# Designing an Antibody Against an *Olsenella* Helix-Turn-Helix Protein

The most distinctive residue of this site is a glutamate on a target helix. In the starting model, two arginines hold it, one from each antibody chain. The target is a DNA-binding helix-turn-helix protein from *Olsenella*, and the binder is an antibody Fv, the paired variable domains of a heavy and a light chain. Every structure and every effect on binding described here was computed by a structure prediction model, not measured, so whether any of these designs really binds is unknown.

Target sequence: MSLQLKRIRKERGLTQRVMAEKLNVDWRTYGAWERGAHSISLAQAYECAEVLGCSIDEIAGHNTKKIYEDPYQAELNRCWNAMGERRKAALLVTARDAVMAERGDAQRNSLGEGVA

Starting design: VH: QVQLQQPGAELVKPGASVKLSCKASGYTSPYYFMHWVKQRPGRGLEWIGRIFFASGNTKYNEKFKSKATLTVDKPSSTAYMQLSSLTSEDSAVYYCARRIEIGFLEAFYWGQGTTVTVSS VL: QAVVTQESALTTSPGETVTLTCRSSTGAFKPYHRINWVQEKPDHLFTGLIGGTSNRAPGVPARFSGSLIGNKAALTITGAQTEDEAIYFCALRSGGDMVFGGGTKLTVL

Predicted starting complex, target first:
Amino acid sequence: MSLQLKRIRKERGLTQRVMAEKLNVDWRTYGAWERGAHSISLAQAYECAEVLGCSIDEIAGHNTKKIYEDPYQAELNRCWNAMGERRKAALLVTARDAVMAERGDAQRNSLGEGVA
Amino acid sequence: QVQLQQPGAELVKPGASVKLSCKASGYTSPYYFMHWVKQRPGRGLEWIGRIFFASGNTKYNEKFKSKATLTVDKPSSTAYMQLSSLTSEDSAVYYCARRIEIGFLEAFYWGQGTTVTVSS
Amino acid sequence: QAVVTQESALTTSPGETVTLTCRSSTGAFKPYHRINWVQEKPDHLFTGLIGGTSNRAPGVPARFSGSLIGNKAALTITGAQTEDEAIYFCALRSGGDMVFGGGTKLTVL
């Protein structure tokens, strides 16, 4: 597993010196973290994530897709990421309506059990 | 439940210093940011700075860099902010706000605030 | 040195959908910007509603949602309730710094 610090930093348009400045560390120390010459602590990873606006999983190079155990959730995420804002809004309305309907079914089932 | 305990009020004299406490409970990990925020009537909210509890590393709003000092005491799960050289401009309510981040989940938990009154 | 701007006041009615907005002087929000929404009720009661731009905090009612719309961050209250009358602040976190907007006073009549 290799750290993704360099890639993410470049995507944000930051130099190593600016990154180090935002972290309050020496720029040579920060450079050593990117090269893998020195290990970083978990605390240092949290600080990097805060400056970069990303997750620790992203820094570690973890593919969070493999952590999902529910294939329906994984498919919903893929569809969501492929949509524009208008269609996302429409999908949310449908999802909220489905939640309301589910609550209604639970209430009818509870009332049916209570009538005896 | 995540809770932050702040003393309700501090009455201090001009020129003195005060050390405000924020005791955290209900979340045992030290991997979180504690933020401090100033509120004066009609002036909204001002971010003072933050400290990463596990490391003690700080970042400050430049406006407050010479006014505030943030520290932590790990055994007591308490964060501190010291305000120095107090003037009437420092009379305000000061909040701590604990930010917890696990993956992409993020939550802020606010203390009830400490009212600091600077008067002779 | 971003300046974050919010509506000063909005009025809605119970059951209505209302959207509060938040914008930065530096332009559109990027995916790596983090927007927080905080509710202030009387006696300085602050409750974090939304973190990470769209993540509802534990215990926050589902009627609250956060999103990005165009150049702005948005807090949407779907089916506003009278207890939602409060001041709402957005906060931008970027590069390790944090900046608050001026707050929106929401009145529910």

Numbering runs sequentially along each chain, not by an antibody scheme.

The glutamate is Glu50. In the starting model it formed salt bridges with heavy-chain Arg99 and light-chain Arg93, while heavy-chain Phe33 packed against it. One helical turn away, target Glu47 paired with heavy-chain Arg50. Beside this acidic patch lay a greasier surface of target Leu42, Ala43 and Tyr46, covered by heavy-chain Tyr31 and Phe52. At the edge, light-chain Tyr32 rested on target Arg12.

Each round below compares a variant with the current lead, which is replaced only when a variant beats it.

## Round 1: heavy-chain L105R

Leu105 sits in CDR-H3, the third heavy-chain loop. It had no steady contact with the target, and the substitution exchanged a greasy side chain for a long, positively charged one.

The variant scored level with the current lead, which was kept. Arg105 found no steady target contact either. The pose shifted, bringing light-chain Pro31 onto target Arg12 and light-chain Tyr32 onto target Leu14. The likely reason for the small effect is that this side chain does not meet the target.

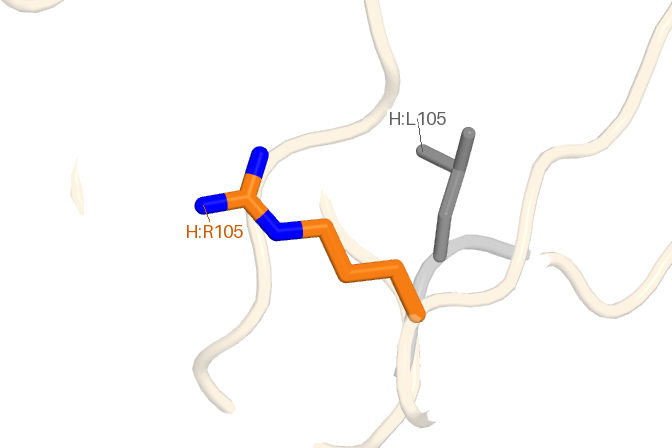
Heavy-chain L105R, with the old side chain in gray and the new one in orange; target residues are drawn in blue in these close-ups, but none is near enough to appear here. Only one of the repeated predictions is pictured each time, with dashes for its possible hydrogen bonds; the text goes by what most predictions agree on, which may be fewer bonds.

## Round 2: heavy-chain Y31D + R99K

Two substitutions were made together. Tyr31, in CDR-H1, packed on target Leu42, Ala43 and Tyr46; aspartate is smaller and negatively charged. Arg99, in CDR-H3, made a salt bridge with target Glu50; lysine is also positively charged.

The calculation found no real difference, and the lead was unchanged. Asp31 kept only Tyr46, while Lys99 preserved the salt bridge with Glu50 and packed on it too. In the shifted pose, heavy-chain Phe33 gained contact with Tyr46 and Glu47, and light-chain Pro31 with Arg12. The retained positive charge at position 99 probably helped, but the pair cannot be separated here.

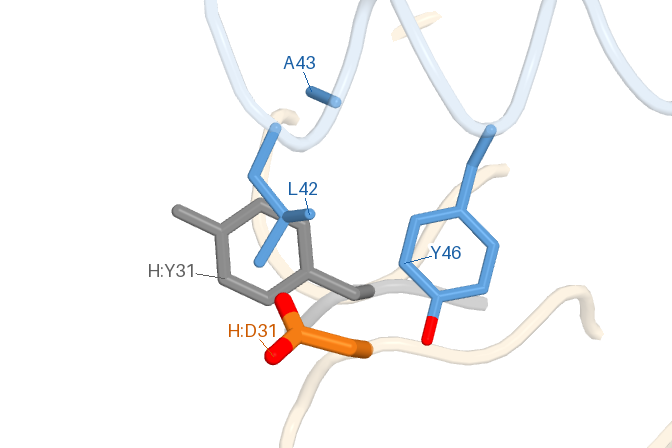
Heavy-chain Y31D, with target Leu42, Ala43 and Tyr46.

## Round 3: light-chain F29V

Phe29 lies in CDR-L1 and had no steady contact with the target. Valine is a smaller, non-aromatic replacement.

Computed binding was about the same, so the lead stayed in place. Val29 made no steady contact of its own, though the pose moved: heavy-chain Phe33 now packed on target Tyr46, and heavy-chain Phe104 on target Ser55. As in the first round, a side chain away from the target probably had little direct influence.

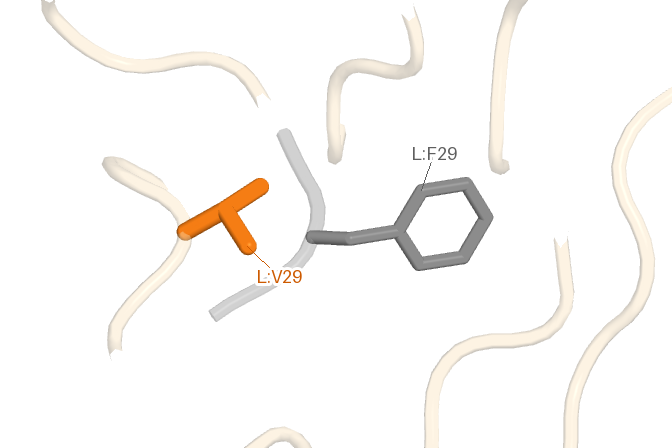
Light-chain F29V, with no target residue near enough to be drawn.

## Round 4: heavy-chain F104W

Phe104, in CDR-H3, also lacked a steady target contact. Tryptophan offered a larger aromatic surface at the same place.

This variant ranked on a par with the current lead, which was not replaced. Trp104 still made no steady contact, despite a shift in the pose. The added bulk presumably found nothing on the target to cover.

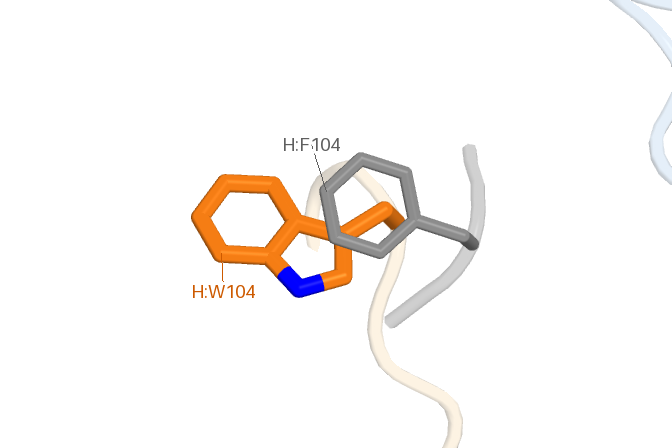
Heavy-chain F104W, with the old binder laid onto the new pose and no target residue near enough to be drawn.

## Round 5: heavy-chain Y31L

Tyr31 was changed again, this time alone. It packed on target Leu42, Ala43 and Tyr46, and leucine would keep a greasy side chain while giving up the aromatic ring and hydroxyl.

The result was a tie, and the lead carried on unaltered. Leu31 held on to Leu42 and Tyr46 but not Ala43, again in a shifted pose. Its remaining greasy contact is a plausible reason that little was lost.

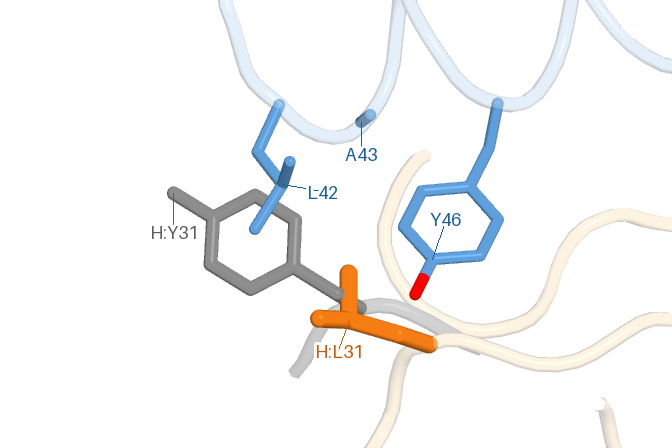
Heavy-chain Y31L, with target Leu42, Ala43 and Tyr46.

## Round 6: light-chain R34I

Arg34, in CDR-L1, made only slight contact with target Gly53 and Cys54, in a loop. Isoleucine is greasy, branched and uncharged.

The substitution was strongly disfavored by the calculation, scoring far below the lead, which was retained. The new residue's placement was too uncertain to read contacts from. Loss of arginine's positive charge may have contributed, but the slight contacts seen before do not explain so large a drop.

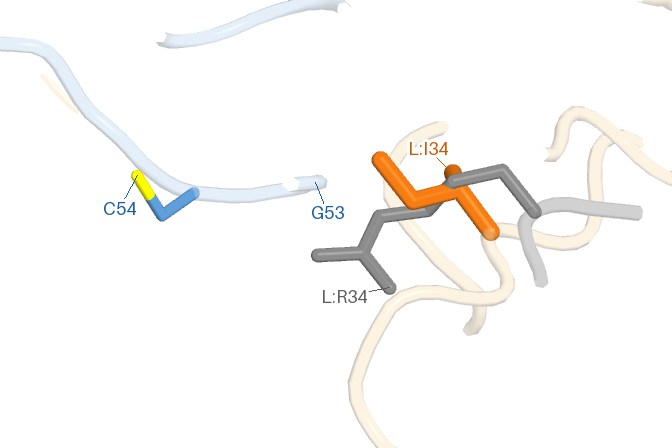
Light-chain R34I, with target Gly53 and Cys54.

## Round 7: light-chain R93G

Arg93, in CDR-L3, supplied the light chain's salt bridge to target Glu50. Glycine has no side chain with which to replace it.

The variant was predicted to weaken binding, and the lead remained as before. The model did not place Gly93 reliably against the target. The simplest inference is that Glu50 lost a positively charged partner.

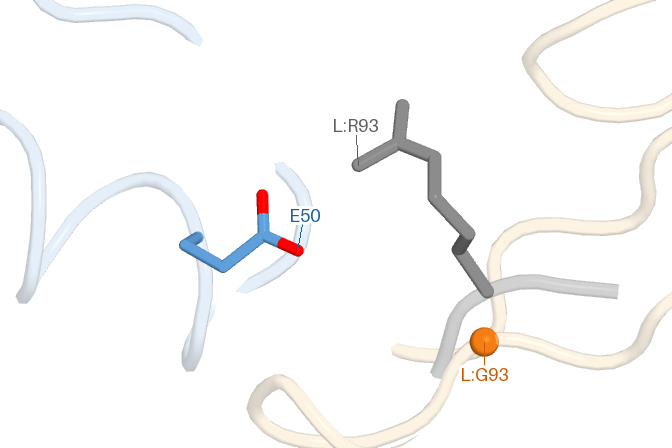
Light-chain R93G, with target Glu50.

## Round 8: light-chain R34M

This round returned to Arg34 and its slight contact with target Gly53 and Cys54. Methionine is long and flexible like arginine, but carries no charge.

Computed binding went down, so arginine stayed. The drop was plain, though smaller than with isoleucine. No dependable contacts could be assigned to Met34. Similar length evidently did not make up for the change, which fits a role for the lost charge without proving one.

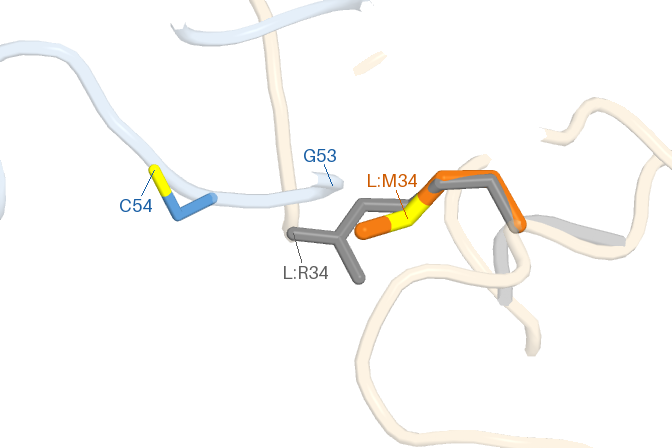
Light-chain R34M, with the variant laid onto the earlier design's pose and target Gly53 and Cys54 drawn.

## Round 9: heavy-chain F52V

Phe52, in CDR-H2, packed on target Ala43 and Tyr46. Valine is also greasy, but much smaller.

The variant ranked far worse than the lead, which kept its phenylalanine. Val52 had no trustworthy placement in the model. Its short side chain probably filled too little of the space beside the helix.

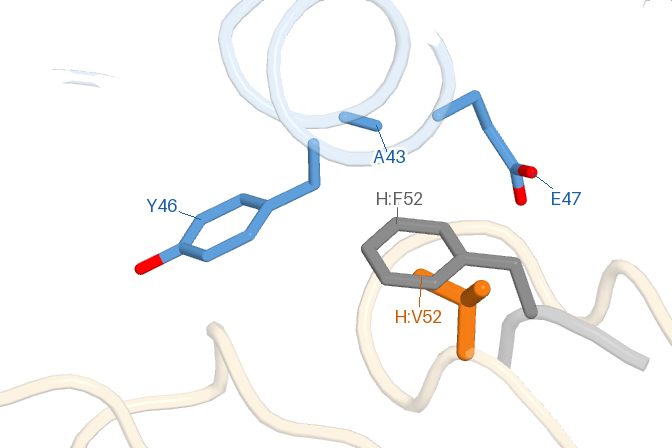
Heavy-chain F52V, with target Ala43, Tyr46 and Glu47.

## Round 10: light-chain G95L

Gly95, in CDR-L3, only grazed target Lys22 and Val51. Leucine would add a greasy side chain at the edge of the site.

The substitution was favored by the calculation, and the variant became the current lead. Leu95 packed on target Arg12, Leu14 and Lys22, and its backbone formed a hydrogen bond with Lys22. Elsewhere in the shifted pose, the side chain of heavy-chain Asn57 gained hydrogen bonds to Asn24 and the backbone of Leu23, while the salt bridge from heavy-chain Arg50 to Glu47 was lost. The new greasy surface, absent from glycine, is the likeliest source of the predicted gain.

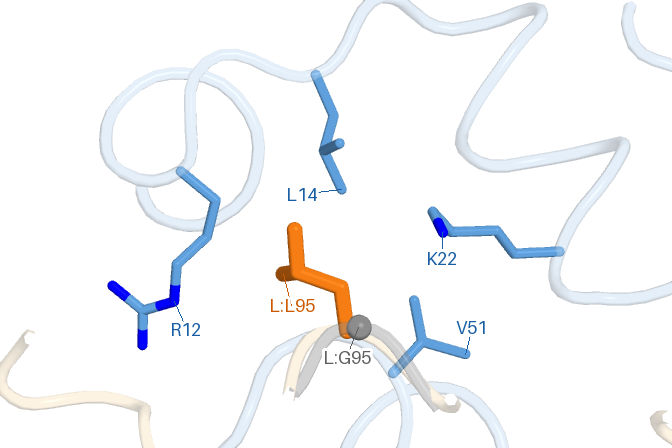
Light-chain G95L, with the old binder laid onto the new pose and target Arg12, Leu14, Lys22 and Val51 drawn.

## Round 11: heavy-chain S29F + F52L

Two heavy-chain substitutions were combined. Ser29, in CDR-H1, had no steady target contact, and phenylalanine is far larger and greasier. Phe52 packed on target Ala43, Tyr46 and Glu47 in this lead; leucine is smaller and not aromatic, but longer than valine.

Together they were predicted to strengthen binding, and the double variant took over as the lead. Phe29 touched Tyr46 only lightly, while Leu52 packed on Ala43 and Glu47. Heavy-chain Phe33 gained Tyr46, the Arg50 to Glu47 salt bridge returned, and light-chain Pro31 met Arg12. In exchange, hydrogen bonds from heavy-chain Ser55 to Glu47 and from Asn57 to Leu23 and Asn24 disappeared. A less bulky residue 52 may have let its neighbors settle closer, but this round cannot divide the credit.

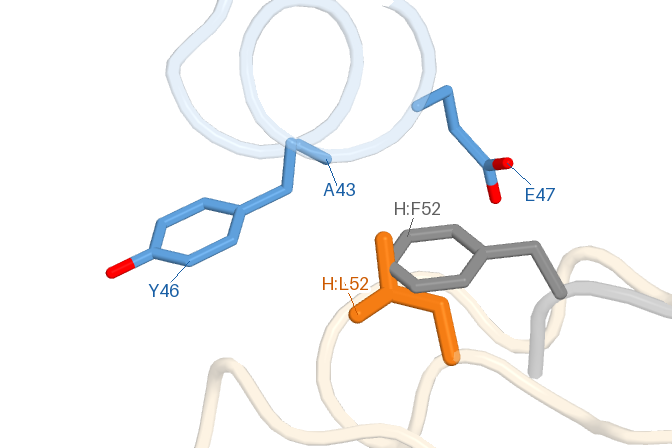
Heavy-chain F52L, with target Ala43, Tyr46 and Glu47.

## Round 12: heavy-chain E101I

Glu101, in CDR-H3, packed on target Ser55. Isoleucine would replace its negative charge with a greasy, branched side chain.

The variant scored above the current lead and replaced it. Ile101 now packed on target Tyr46 instead of Ser55. A greasy side chain probably suits that aromatic surface better than a charged one.

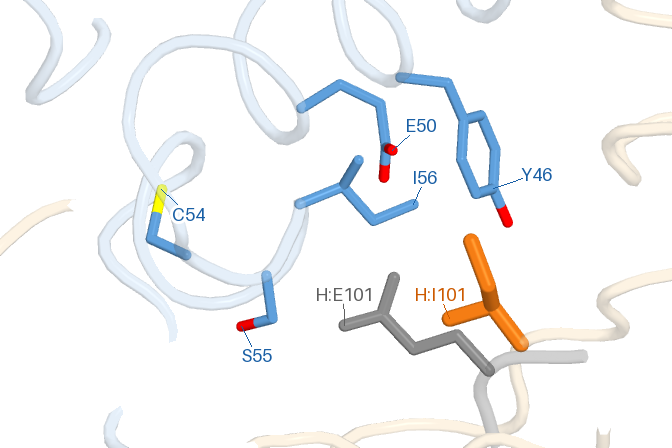
Heavy-chain E101I, with target Tyr46, Glu50, Cys54, Ser55 and Ile56.

## Round 13: light-chain L95M

Leu95, introduced in round 10, now packed on target Leu14, Lys22 and Val51. Methionine is similarly greasy, but unbranched and more flexible.

Neither version came out ahead, so leucine was kept. Met95 packed on the same three residues. Similar size and greasiness likely made the two interchangeable in the model.

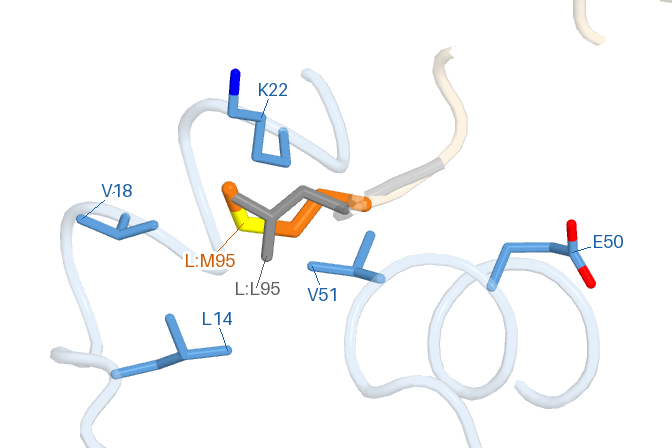
Light-chain L95M, with target Leu14, Val18, Lys22, Glu50 and Val51.

## Round 14: heavy-chain L52F

This substitution restored the original phenylalanine at position 52 while leaving the other accepted changes in place. Leu52 packed on target Ala43 and Glu47.

The reversal ranked worse, and Leu52 stayed. Phe52 packed on Ala43 and Tyr46, but heavy-chain Phe33 lost its contact with Tyr46 and Asn57 its hydrogen bond to Glu47. The larger ring probably crowded these neighbors. The comparison isolates position 52, showing a predicted advantage for leucine in this lead; the share owed to Phe29 remains unknown.

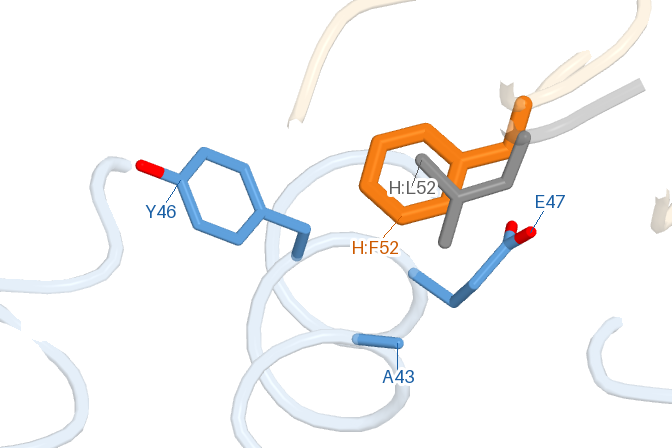
Heavy-chain L52F, with target Ala43, Tyr46 and Glu47.

## Round 15: light-chain R34Y

In this lead, Arg34 packed on target Gly53 and its side chain hydrogen-bonded to that residue's backbone, despite lying near the like charge of target Arg12. Tyrosine is uncharged, but can still pack and hydrogen-bond.

Computed binding fell sharply, and arginine was retained. Yet Tyr34 kept both the packing and the hydrogen bond to Gly53, and it removed the like-charge pairing. The visible contacts therefore do not explain the loss.

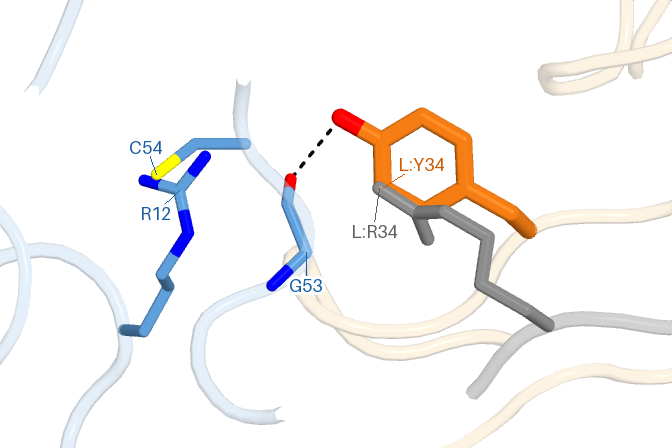
Light-chain R34Y, with target Arg12, Gly53 and Cys54.

## Round 16: heavy-chain L52W

Leu52 again packed on target Ala43 and Glu47. Tryptophan is aromatic and much larger than either leucine or phenylalanine.

The variant scored far below the lead, which held its place. Trp52 could not be positioned with confidence. Excess bulk is the probable cause, in line with the poorer result for phenylalanine in the same lead.

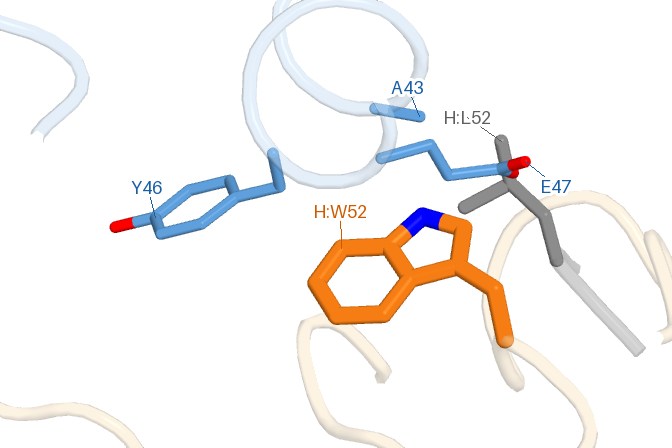
Heavy-chain L52W, with target Ala43, Tyr46 and Glu47.

## The Overall Best Design

The lead from round 12 was the overall best. It carried heavy-chain S29F, F52L and E101I with light-chain G95L, and ranked far better than the starting design. Its modelled interface is only moderately confident.

Final design: VH: QVQLQQPGAELVKPGASVKLSCKASGYTFPYYFMHWVKQRPGRGLEWIGRILFASGNTKYNEKFKSKATLTVDKPSSTAYMQLSSLTSEDSAVYYCARRIIIGFLEAFYWGQGTTVTVSS VL: QAVVTQESALTTSPGETVTLTCRSSTGAFKPYHRINWVQEKPDHLFTGLIGGTSNRAPGVPARFSGSLIGNKAALTITGAQTEDEAIYFCALRSLGDMVFGGGTKLTVL

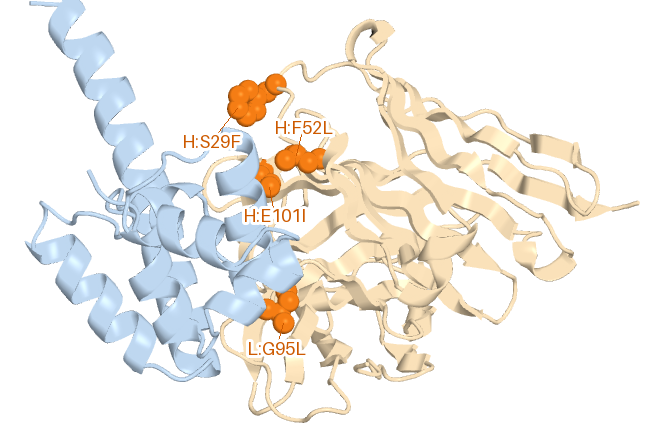
The whole final complex, with the target in pale blue, the binder in pale orange, and the side chains that differ from the start as orange spheres.

## What This Target Wants From a Binder

The predictions favor positive charge facing the acidic patch. In the final model, heavy-chain Arg99 and light-chain Arg93 pair with target Glu50, and heavy-chain Arg50 pairs with Glu47. Removing Arg93 was costly. Lysine at heavy-chain 99 kept the salt bridge, though it was tested only alongside Y31D.

Heavy-chain 52 calls for a greasy side chain of middling size. Leucine outranked phenylalanine and tryptophan in the later lead, and valine failed in the starting design. Nearby, heavy-chain 101 did better with isoleucine against Tyr46 than with glutamate. Light-chain 95 favors a greasy residue over glycine, with leucine and methionine equally suitable beside Leu14, Lys22 and Val51.

Light-chain Arg34 is best left alone: isoleucine, methionine and tyrosine all lowered predicted binding, for reasons the contacts leave unclear. Heavy-chain 31 was more forgiving, since leucine changed little. Heavy-chain 104 and 105 and light-chain 29 also tolerated the single changes tried in the starting design. The benefit of heavy-chain Phe29 is unproven, because it was never tested alone.

What to avoid, then, is losing the positive charge opposite Glu50, putting a side chain that is too short or too bulky at heavy-chain 52, and replacing light-chain Arg34.